Biochemist: A glutamate on a loop, just ahead of a partly hydrophobic strand, marks this site on large ribosomal subunit protein bL21 from an unclassified Spirochaetota bacterium.

The target is: MMYSIVEINNKQYMAEIGKPIRVDHLNAEPNTEILIDRVLLYRTDNEIKIGTPYIEGLKLKGKVLGVEKGKKIRVFKYKRRKDYRKTIGSRPLYSVIQIEPLQGGK

The starting antibody Fv is: VH: EVQLQQSGAELVKPGSSVKISCKTSGDFFIFATINWVKQSHGKSLEWIGNIQAYNGETRYNQKFKGKATLTVDKSSSTAYIQLNSLTSEDSAVYYCARRILVIGGDRNRLEDYWGQGTTLTVSS VL: DIVMTQSPASLSASVGDTVTITCRASEFISDFVTWYQQKQGGSPQLLVYAASIRADAVPSRFSGSGSGTQFSLKINRLQPEDFGTYYCQHGYKVPWAFGGGTKLEIK

Predicted complex (target, then binder):
Amino acid sequence: MMYSIVEINNKQYMAEIGKPIRVDHLNAEPNTEILIDRVLLYRTDNEIKIGTPYIEGLKLKGKVLGVEKGKKIRVFKYKRRKDYRKTIGSRPLYSVIQIEPLQGGK
Amino acid sequence: EVQLQQSGAELVKPGSSVKISCKTSGDFFIFATINWVKQSHGKSLEWIGNIQAYNGETRYNQKFKGKATLTVDKSSSTAYIQLNSLTSEDSAVYYCARRILVIGGDRNRLEDYWGQGTTLTVSS
Amino acid sequence: DIVMTQSPASLSASVGDTVTITCRASEFISDFVTWYQQKQGGSPQLLVYAASIRADAVPSRFSGSGSGTQFSLKINRLQPEDFGTYYCQHGYKVPWAFGGGTKLEIK
């Protein structure tokens, strides 16, 4: 199994190579080519590269597959009324990306 | 750094065909998606289509189906647009373009690369 | 197909002025609007993407705003190098489309 641990917008994600992962919204349209600059760990069948904290010189290529809305999140009002049963809904946006295996394009 | 170098200007007769090249320097061509854009004199930009370098898959603006054919040559890191059955309406500047979102650090940044443009003149 | 309607088509302004260019999409495109500057003889140059995010090295006097179907590019305190043609573009889905352009000329 090939996977990496990457940092995207100050969050860490475990990304199995070739499988979609869901990350916080990237403000990027579908089919956008992406380059991931901060790789903490990269595992192949035969080796593991571990960064301190990032693997120097290693960048991963990928692609934005689409945008998804997440589960509705309740937001409490600061100024209250008597009736707490009302909630204000918000749905966070996520980007679905896919990281490709390393290529010989160093 | 990524650079897109296009072939030179073309002056051609109606009814002929032309092939414009877009050579990409820099790393990772096989992940590239190359977009092609037409700009007629005094008019706006029109998206013709794009091609994915690694598998040759294309998407076309319906307006340009039958007019334009997009191809790539991975060994030379070059994308091509072929324009057939040329008329004066095909006279324009043609651009190739590539867009990359760099993710990491404290911010993302979009890197947007355009070729210098290729002027095609179809004269009677 | 999604149509981008850009206005004004041309605009005369003086150095130091503030101008606003608008772009309307024919249907919802979220914030997937890109703004370009094109100087005579040159290729389009990225100014703003995702409606409001300035590209690297773009001066802070450029700002984009909007979402859904209504978008604008504002240029504060125009400089001599800002004259040229501006385009909005959506990449929400295929086909991509550009606005008709706004030629910004020195008064």
């Amino acid at each position: 199994m090939m996977y990496s641990i990457v940092e995207i917008n100050n969050k860490q994600y475990m990304a199995e190579i070739g499988k979609p992962i869901r990350v916080d919204h990237l403000n990027a349209e579908p089919n956008t080519e992406i380059l991931i600059d901060r790789v903490l760990l990269y595992r192949t069948d035969n080796e593991i590269k571990i960064g301190t904290p990032y693997i120097e010189g290693l960048k991963l290529k990928g692609k934005v597959l689409g945008v998804e809305k997440g589960k509705k999140i309740r937001v409490f009002k600061y100024k209250r009324r008597k009736d707490y049963r009302k909630t204000i809904g918000s749905r966070p946006l996520y980007s679905v990306i896919q990281i490709e295996p390393l290529q010989g394009g160093k | 750094e990524v650079q897109l170098q296009q072939s030179g200007a073309e002056l051609v007769k109606p009814g002929s065909s032309v092939k414009i090249s877009c050579k990409t320097s820099g790393d990772f061509f096989i992940f590239a998606t190359i977009n092609w854009v037409k700009q007629s004199h005094g008019k706006s930009l029109e998206w013709i289509g794009n091609i994915q370098a690694y598998n040759g898959e294309t998407r076309y603006n319906q307006k340009f189906k039958g007019k334009a054919t997009l191809t790539v040559d991975k060994s030379s890191s070059t994308a091509y647009i072929q324009l057939n059955s040329l008329t004066s309406e095909d006279s324009a500047v043609y651009y190739c373009a590539r867009r990359i979102l760099v993710i990491g650090g404290d911010r993302n940044r979009l890197e947007d690369y355009w070729g210098q443009g290729t002027t095609l003149t179809v004269s009677s | 197909d999604i149509v981008m309607t850009q206005s004004p088509a041309s605009l005369s302004a003086s150095v130091g002025d503030t101008v606003t260019i608008t772009c309307r999409a024919s249907e919802f495109i979220s914030d997937f609007v890109t703004w370009y500057q094109q100087k005579q003889g040159g290729s389009p140059q990225l100014l703003v993407y995702a409606a409001s995010i300035r590209a690297d090295a773009v001066p802070s006097r450029f700002s984009g705003s909007g979402s859904g179907t209504q978008f604008s590019l504002k240029i504060n305190r125009l400089q001599p190098e800002d004259f040229g043609t501006y385009y909005c573009q959506h990449g929400y889905k295929v086909p991509w489309a550009f606005g008709g352009g706004t030629k910004l000329e020195i008064k």

Structural biologist: Every structure and binding outcome here is computed, not measured. Numbering runs sequentially along each chain, without an antibody scheme.

Biochemist: VH Ile30, in CDR-H1, only grazes target Gln103. Which way does binding move with VH I30L?

Structural biologist: Neither way, by prediction, so the start remains the running best. The leucine finds no lasting partner, and there was probably little to lose.

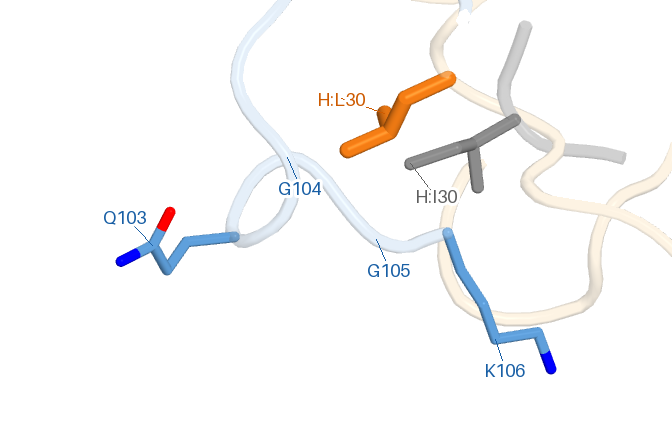
VH I30L near target Gln103 and Gly105, with the old side chain gray, the new one orange and target residues blue. Throughout, dashed lines are the polar contacts of just the one model drawn; the text counts only contacts that most of the models share.

Biochemist: VH Asn108 in CDR-H3 hydrogen-bonds to target Asn9, while VL Phe32 in CDR-L1 rests against target Asn27, Ala28 and Glu29. Is the target held less tightly after VH N108Q/VL F32Y?

Structural biologist: No, about equally tightly in the model, and neither swap stays. The glutamine keeps the bond to target Asn9 and adds Leu26 and the Asn27 backbone. The tyrosine meets target His25, Ala28, Glu29 and Val67, and VH Gly105 pairs backbones with target Asn9. These extra contacts bring no evident benefit.

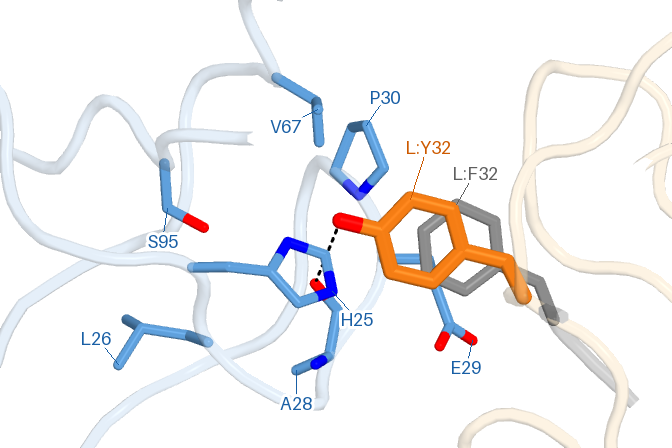
VL F32Y with target His25, Ala28, Glu29 and Val67.

Biochemist: VH Val102 in CDR-H3 lies against target Leu35. Does VH V102R leave binding unchanged?

Structural biologist: No, predicted binding goes up, making this the running best. Arginine still leans on target Leu35 but brings its positive charge near target Lys59, so these contacts don't explain the gain.

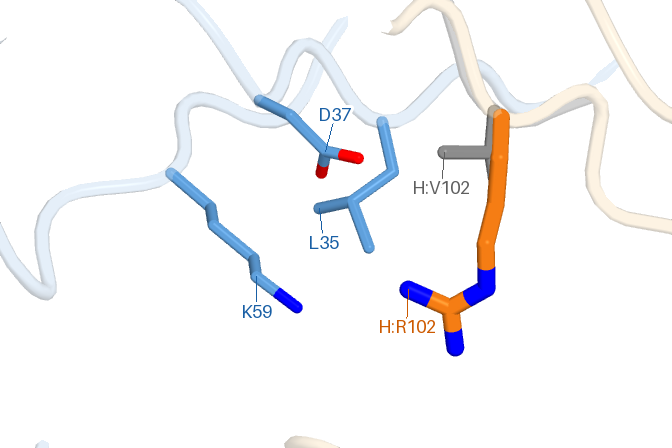
VH V102R with target Leu35, Asp37 and Lys59.

Biochemist: VH Arg102 touches target Leu35, and VL Phe32 now covers target His25, Ala28, Glu29 and Val67. Is VH R102V/VL F32Y worth pursuing?

Structural biologist: No, it is predicted to bind far worse. Valine keeps target Leu35, but the tyrosine rests only on target Asn27, which VL Ile53 lets go. The light chain's fit seems to suffer, though this mutant can't apportion blame between the swaps.

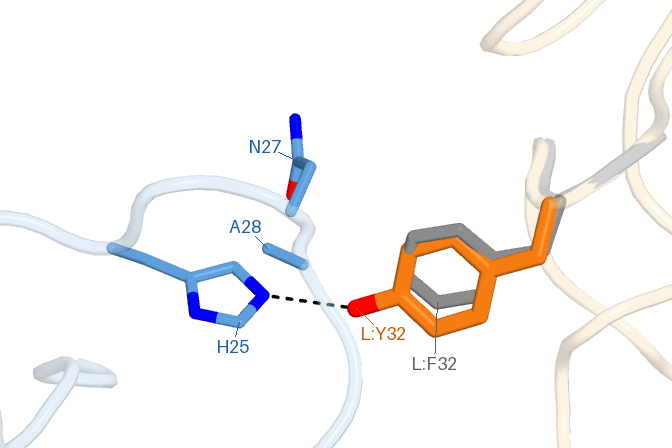
VL F32Y, with the old binder laid onto the new pose, near target His25, Asn27 and Ala28.

Biochemist: VH Thr33 in CDR-H1 just brushes target Glu33. Should we expect improvement from VH T33G?

Structural biologist: Yes, improvement is expected, and this becomes the running best. The glycine backbone hydrogen-bonds to target Glu33, although VL Phe32 loses target His25. Removing the side chain probably lets the glutamate approach the main chain.

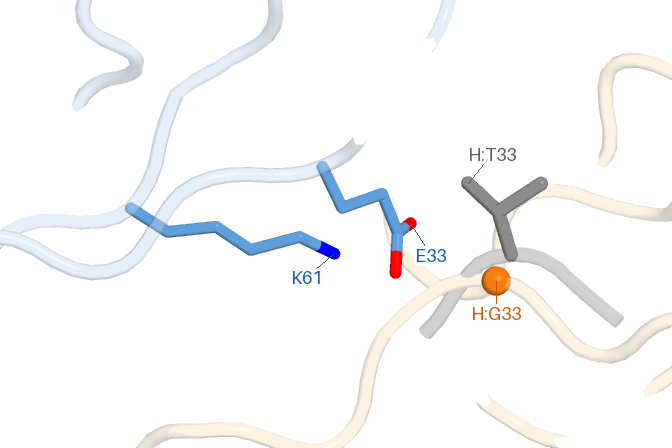
VH T33G with target Glu33 and Lys61.

Biochemist: In CDR-H3, VH Arg99 forms a salt bridge with target Glu29, and VH Gly105 skims target Asn10 and Arg38. Does VH R99S/G105L tighten or loosen the modelled complex?

Structural biologist: It loosens the modelled complex greatly. No reliable binding arrangement emerges, so I can't describe new contacts. Losing the charge pair and restricting the loop could both contribute.

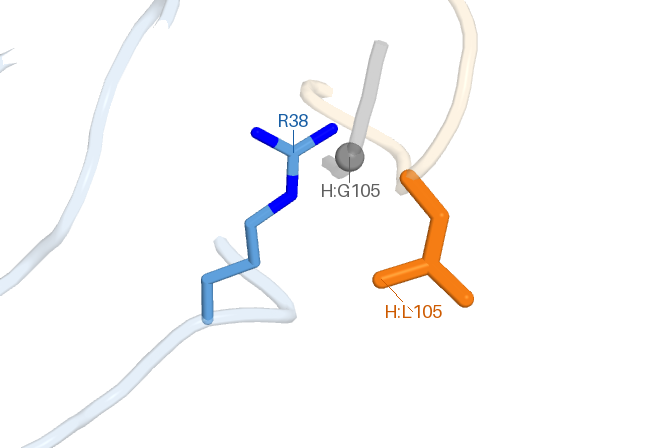
VH G105L, from the double mutant, with target Arg38.

Biochemist: Take VH G105L alone, replacing that glycine beside target Asn10 and Arg38. In which direction does binding go?

Structural biologist: Downward, in the prediction, even though leucine settles against target Arg38 and VH Phe31 gains target Gln103. The loop may need glycine's backbone freedom. The decline is smaller than the double mutant's, suggesting that VH R99S also did harm.

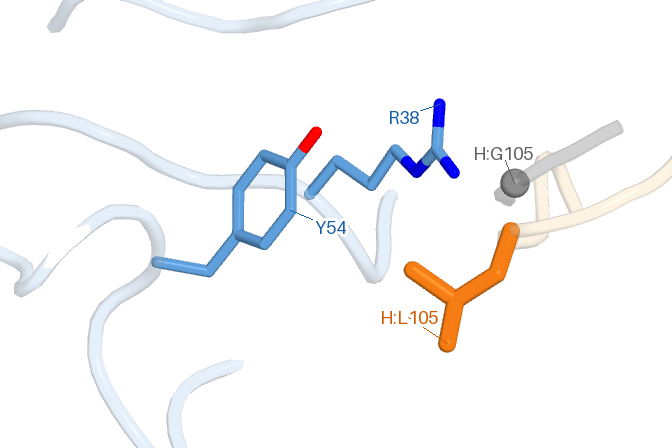
VH G105L with target Arg38 and Tyr54.

Biochemist: VL Gly91 in CDR-L3 makes faint contact with target Glu29 and Pro30. Will VL G91Y hold the target less tightly?

Structural biologist: Yes, far less tightly by prediction, with no trustworthy placement of the antibody. My inference is that an aromatic ring has no room so close to the target loop.

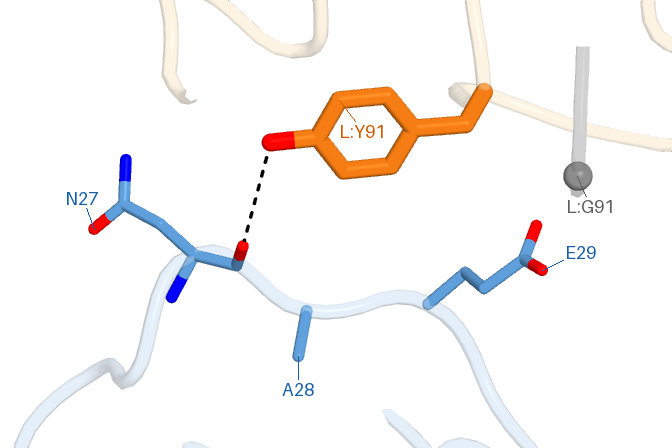
VL G91Y with target Asn27, Ala28 and Glu29.

Biochemist: VH R99M replaces the arginine paired with target Glu29. Does binding stay the same?

Structural biologist: No, computed binding goes down. Methionine makes a backbone-to-backbone hydrogen bond with target Glu33, but the salt bridge is gone. A long, neutral side chain apparently can't stand in for the charge.

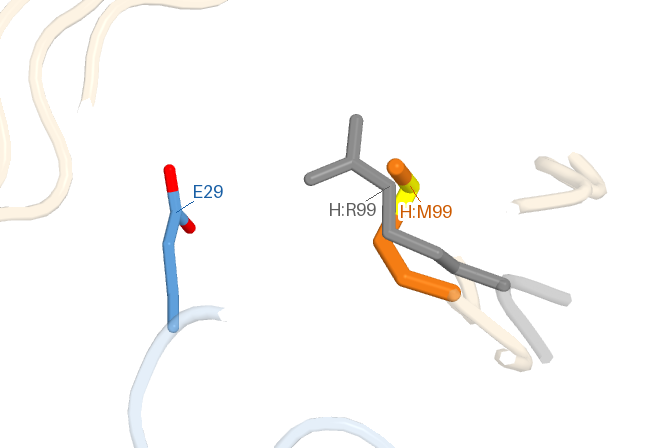
VH R99M with target Glu29.

Biochemist: In the running best, VH Arg102 touches target Leu35 and now forms a salt bridge with target Asp37, still near Lys59. Is VH R102V alone worth pursuing?

Structural biologist: No, its modelled binding is worse, so arginine stays. Valine hardly reaches target Leu35 and cannot pair with Asp37. Arginine's reach and charge seem to outweigh the nearby lysine, which may also account for its earlier gain.

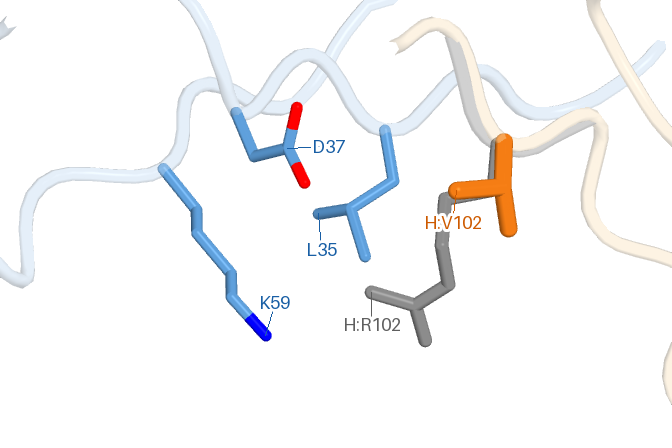
VH R102V with target Leu35, Asp37 and Lys59.

Biochemist: VL Tyr92 in CDR-L3 touches target Pro30 only lightly. Would VL Y92G improve the binder?

Structural biologist: No, expect no meaningful change, and tyrosine is retained. Glycine makes a similarly slight contact, so the ring seems to contribute little here.

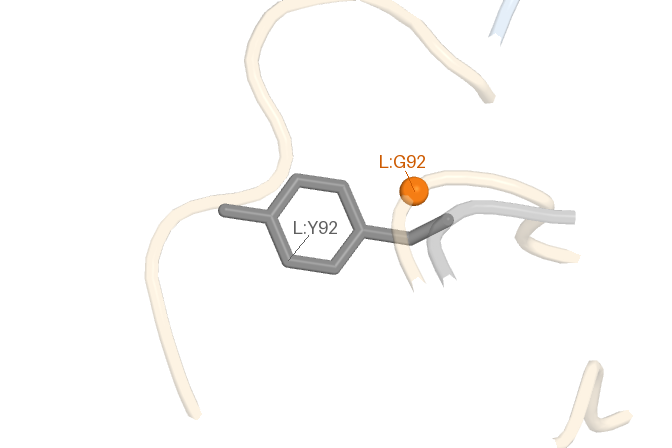
VL Y92G, with no target residue close enough to be drawn.

Biochemist: VH Gly33 bonds to target Glu33 through its backbone. Does VH G33L tighten or loosen the complex?

Structural biologist: It loosens the computed complex, so glycine stays. Leucine contacts target Asn31, but the backbone bond disappears. Since threonine also trails glycine, a side chain here probably gets in the way.

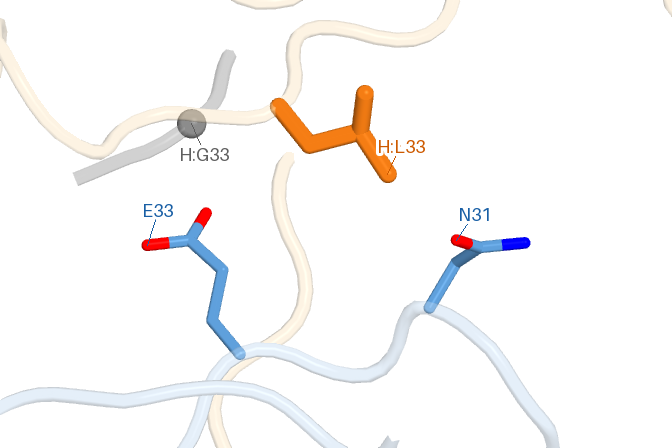
VH G33L with target Asn31 and Glu33.

Biochemist: VL Ser30 in CDR-L1 has no consistent partner, and VL Trp96 in CDR-L3 grazes target Glu29. Which way does VL S30Y/W96K take binding?

Structural biologist: Upward, the prediction says, and both swaps enter the running best. Tyrosine lies across target Val67, Lys69 and Leu93, and lysine forms a salt bridge with target Glu29. VH Phe31 also gains target Lys59 and Leu60, while VH Asn50 hydrogen-bonds to target Glu33. Covering a largely nonpolar patch and pairing a charge both plausibly help, but neither swap is isolated.

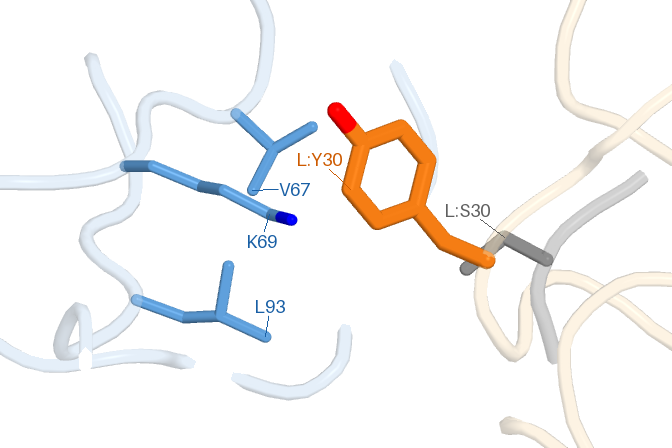
VL S30Y with target Val67, Lys69 and Leu93.

Biochemist: VH Ile103 in CDR-H3 nestles among target Ile8, Leu26, Ile34 and Ile36, pairing backbones with Leu35 and Asp37. Does VH I103H weaken the hold?

Structural biologist: Yes, the predicted hold is far weaker. Histidine keeps the backbone pairing and target Ile8, and bonds to the Asn9 backbone, but leaves Leu26, Ile34 and Ile36. VH Asn50 and VH Asn108 lose their bonds to target Glu33 and Asn9, and new contacts nearby don't compensate. A polar ring probably suits this hydrophobic pocket poorly.

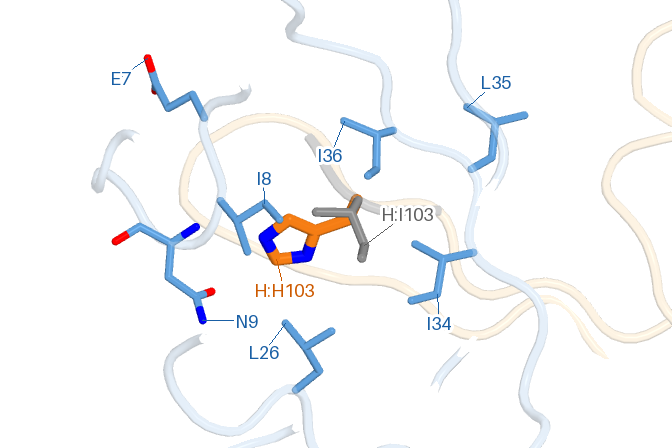
VH I103H with target Ile8, Asn9, Leu26, Ile34 and Ile36.

Biochemist: VH Ile30 now rests against target Lys61. In this setting, does VH I30L leave binding unchanged?

Structural biologist: Yes, essentially unchanged in the model, so isoleucine stays. Leucine only skims target Lys61 and Gly105, VH Asn50 loses target Glu33, and VH Tyr54 loses target Glu100. Those contacts appear dispensable.

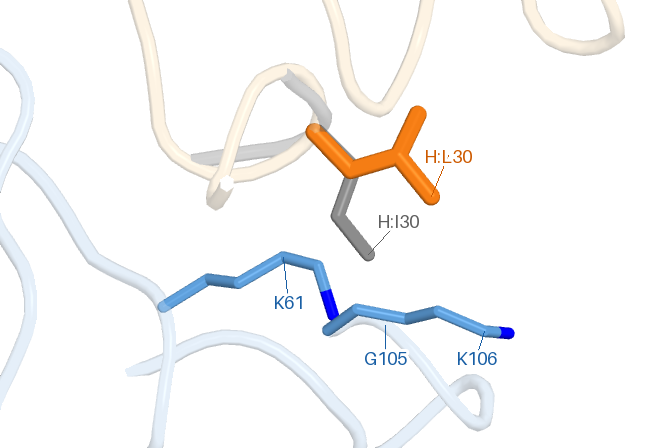
VH I30L with target Lys61, Gly105 and Lys106.

Biochemist: Which design comes out best overall?

Structural biologist: The one carrying VH T33G/V102R and VL S30Y/W96K. It is predicted to bind far better than the start, with a confidently modelled interface.

Its sequence is: VH: EVQLQQSGAELVKPGSSVKISCKTSGDFFIFAGINWVKQSHGKSLEWIGNIQAYNGETRYNQKFKGKATLTVDKSSSTAYIQLNSLTSEDSAVYYCARRILRIGGDRNRLEDYWGQGTTLTVSS VL: DIVMTQSPASLSASVGDTVTITCRASEFIYDFVTWYQQKQGGSPQLLVYAASIRADAVPSRFSGSGSGTQFSLKINRLQPEDFGTYYCQHGYKVPKAFGGGTKLEIK

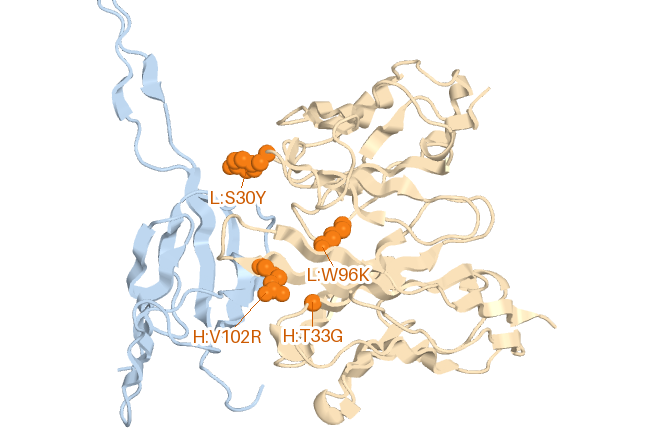
The whole final complex, with the target pale blue, the binder pale orange and side chains that differ from the start as orange spheres.

Biochemist: What does this target want from a binder?

Structural biologist: The predictions favor a CDR-H3 that runs along the target strand, with VH Leu101 and VH Ile103 pairing backbones with target Glu33, Leu35 and Asp37. VH position 103 needs a hydrophobic side chain for the pocket alongside. Around that core, they favor positive charges facing the target's acids: VH Arg99 and VL Lys96 at Glu29, and VH Arg102 at Asp37. VL Tyr30 and VL Phe32 supply aromatic cover around target Val67, though the tyrosine and lysine are supported only as a pair.

They also favor keeping glycine at VH 33, VH 105 and VL 91. Avoid bulk there, a polar ring in the pocket, and neutral replacements for those arginines. VH 30 and VL 92 tolerate the swaps tried, and added contacts alone don't ensure better predicted binding.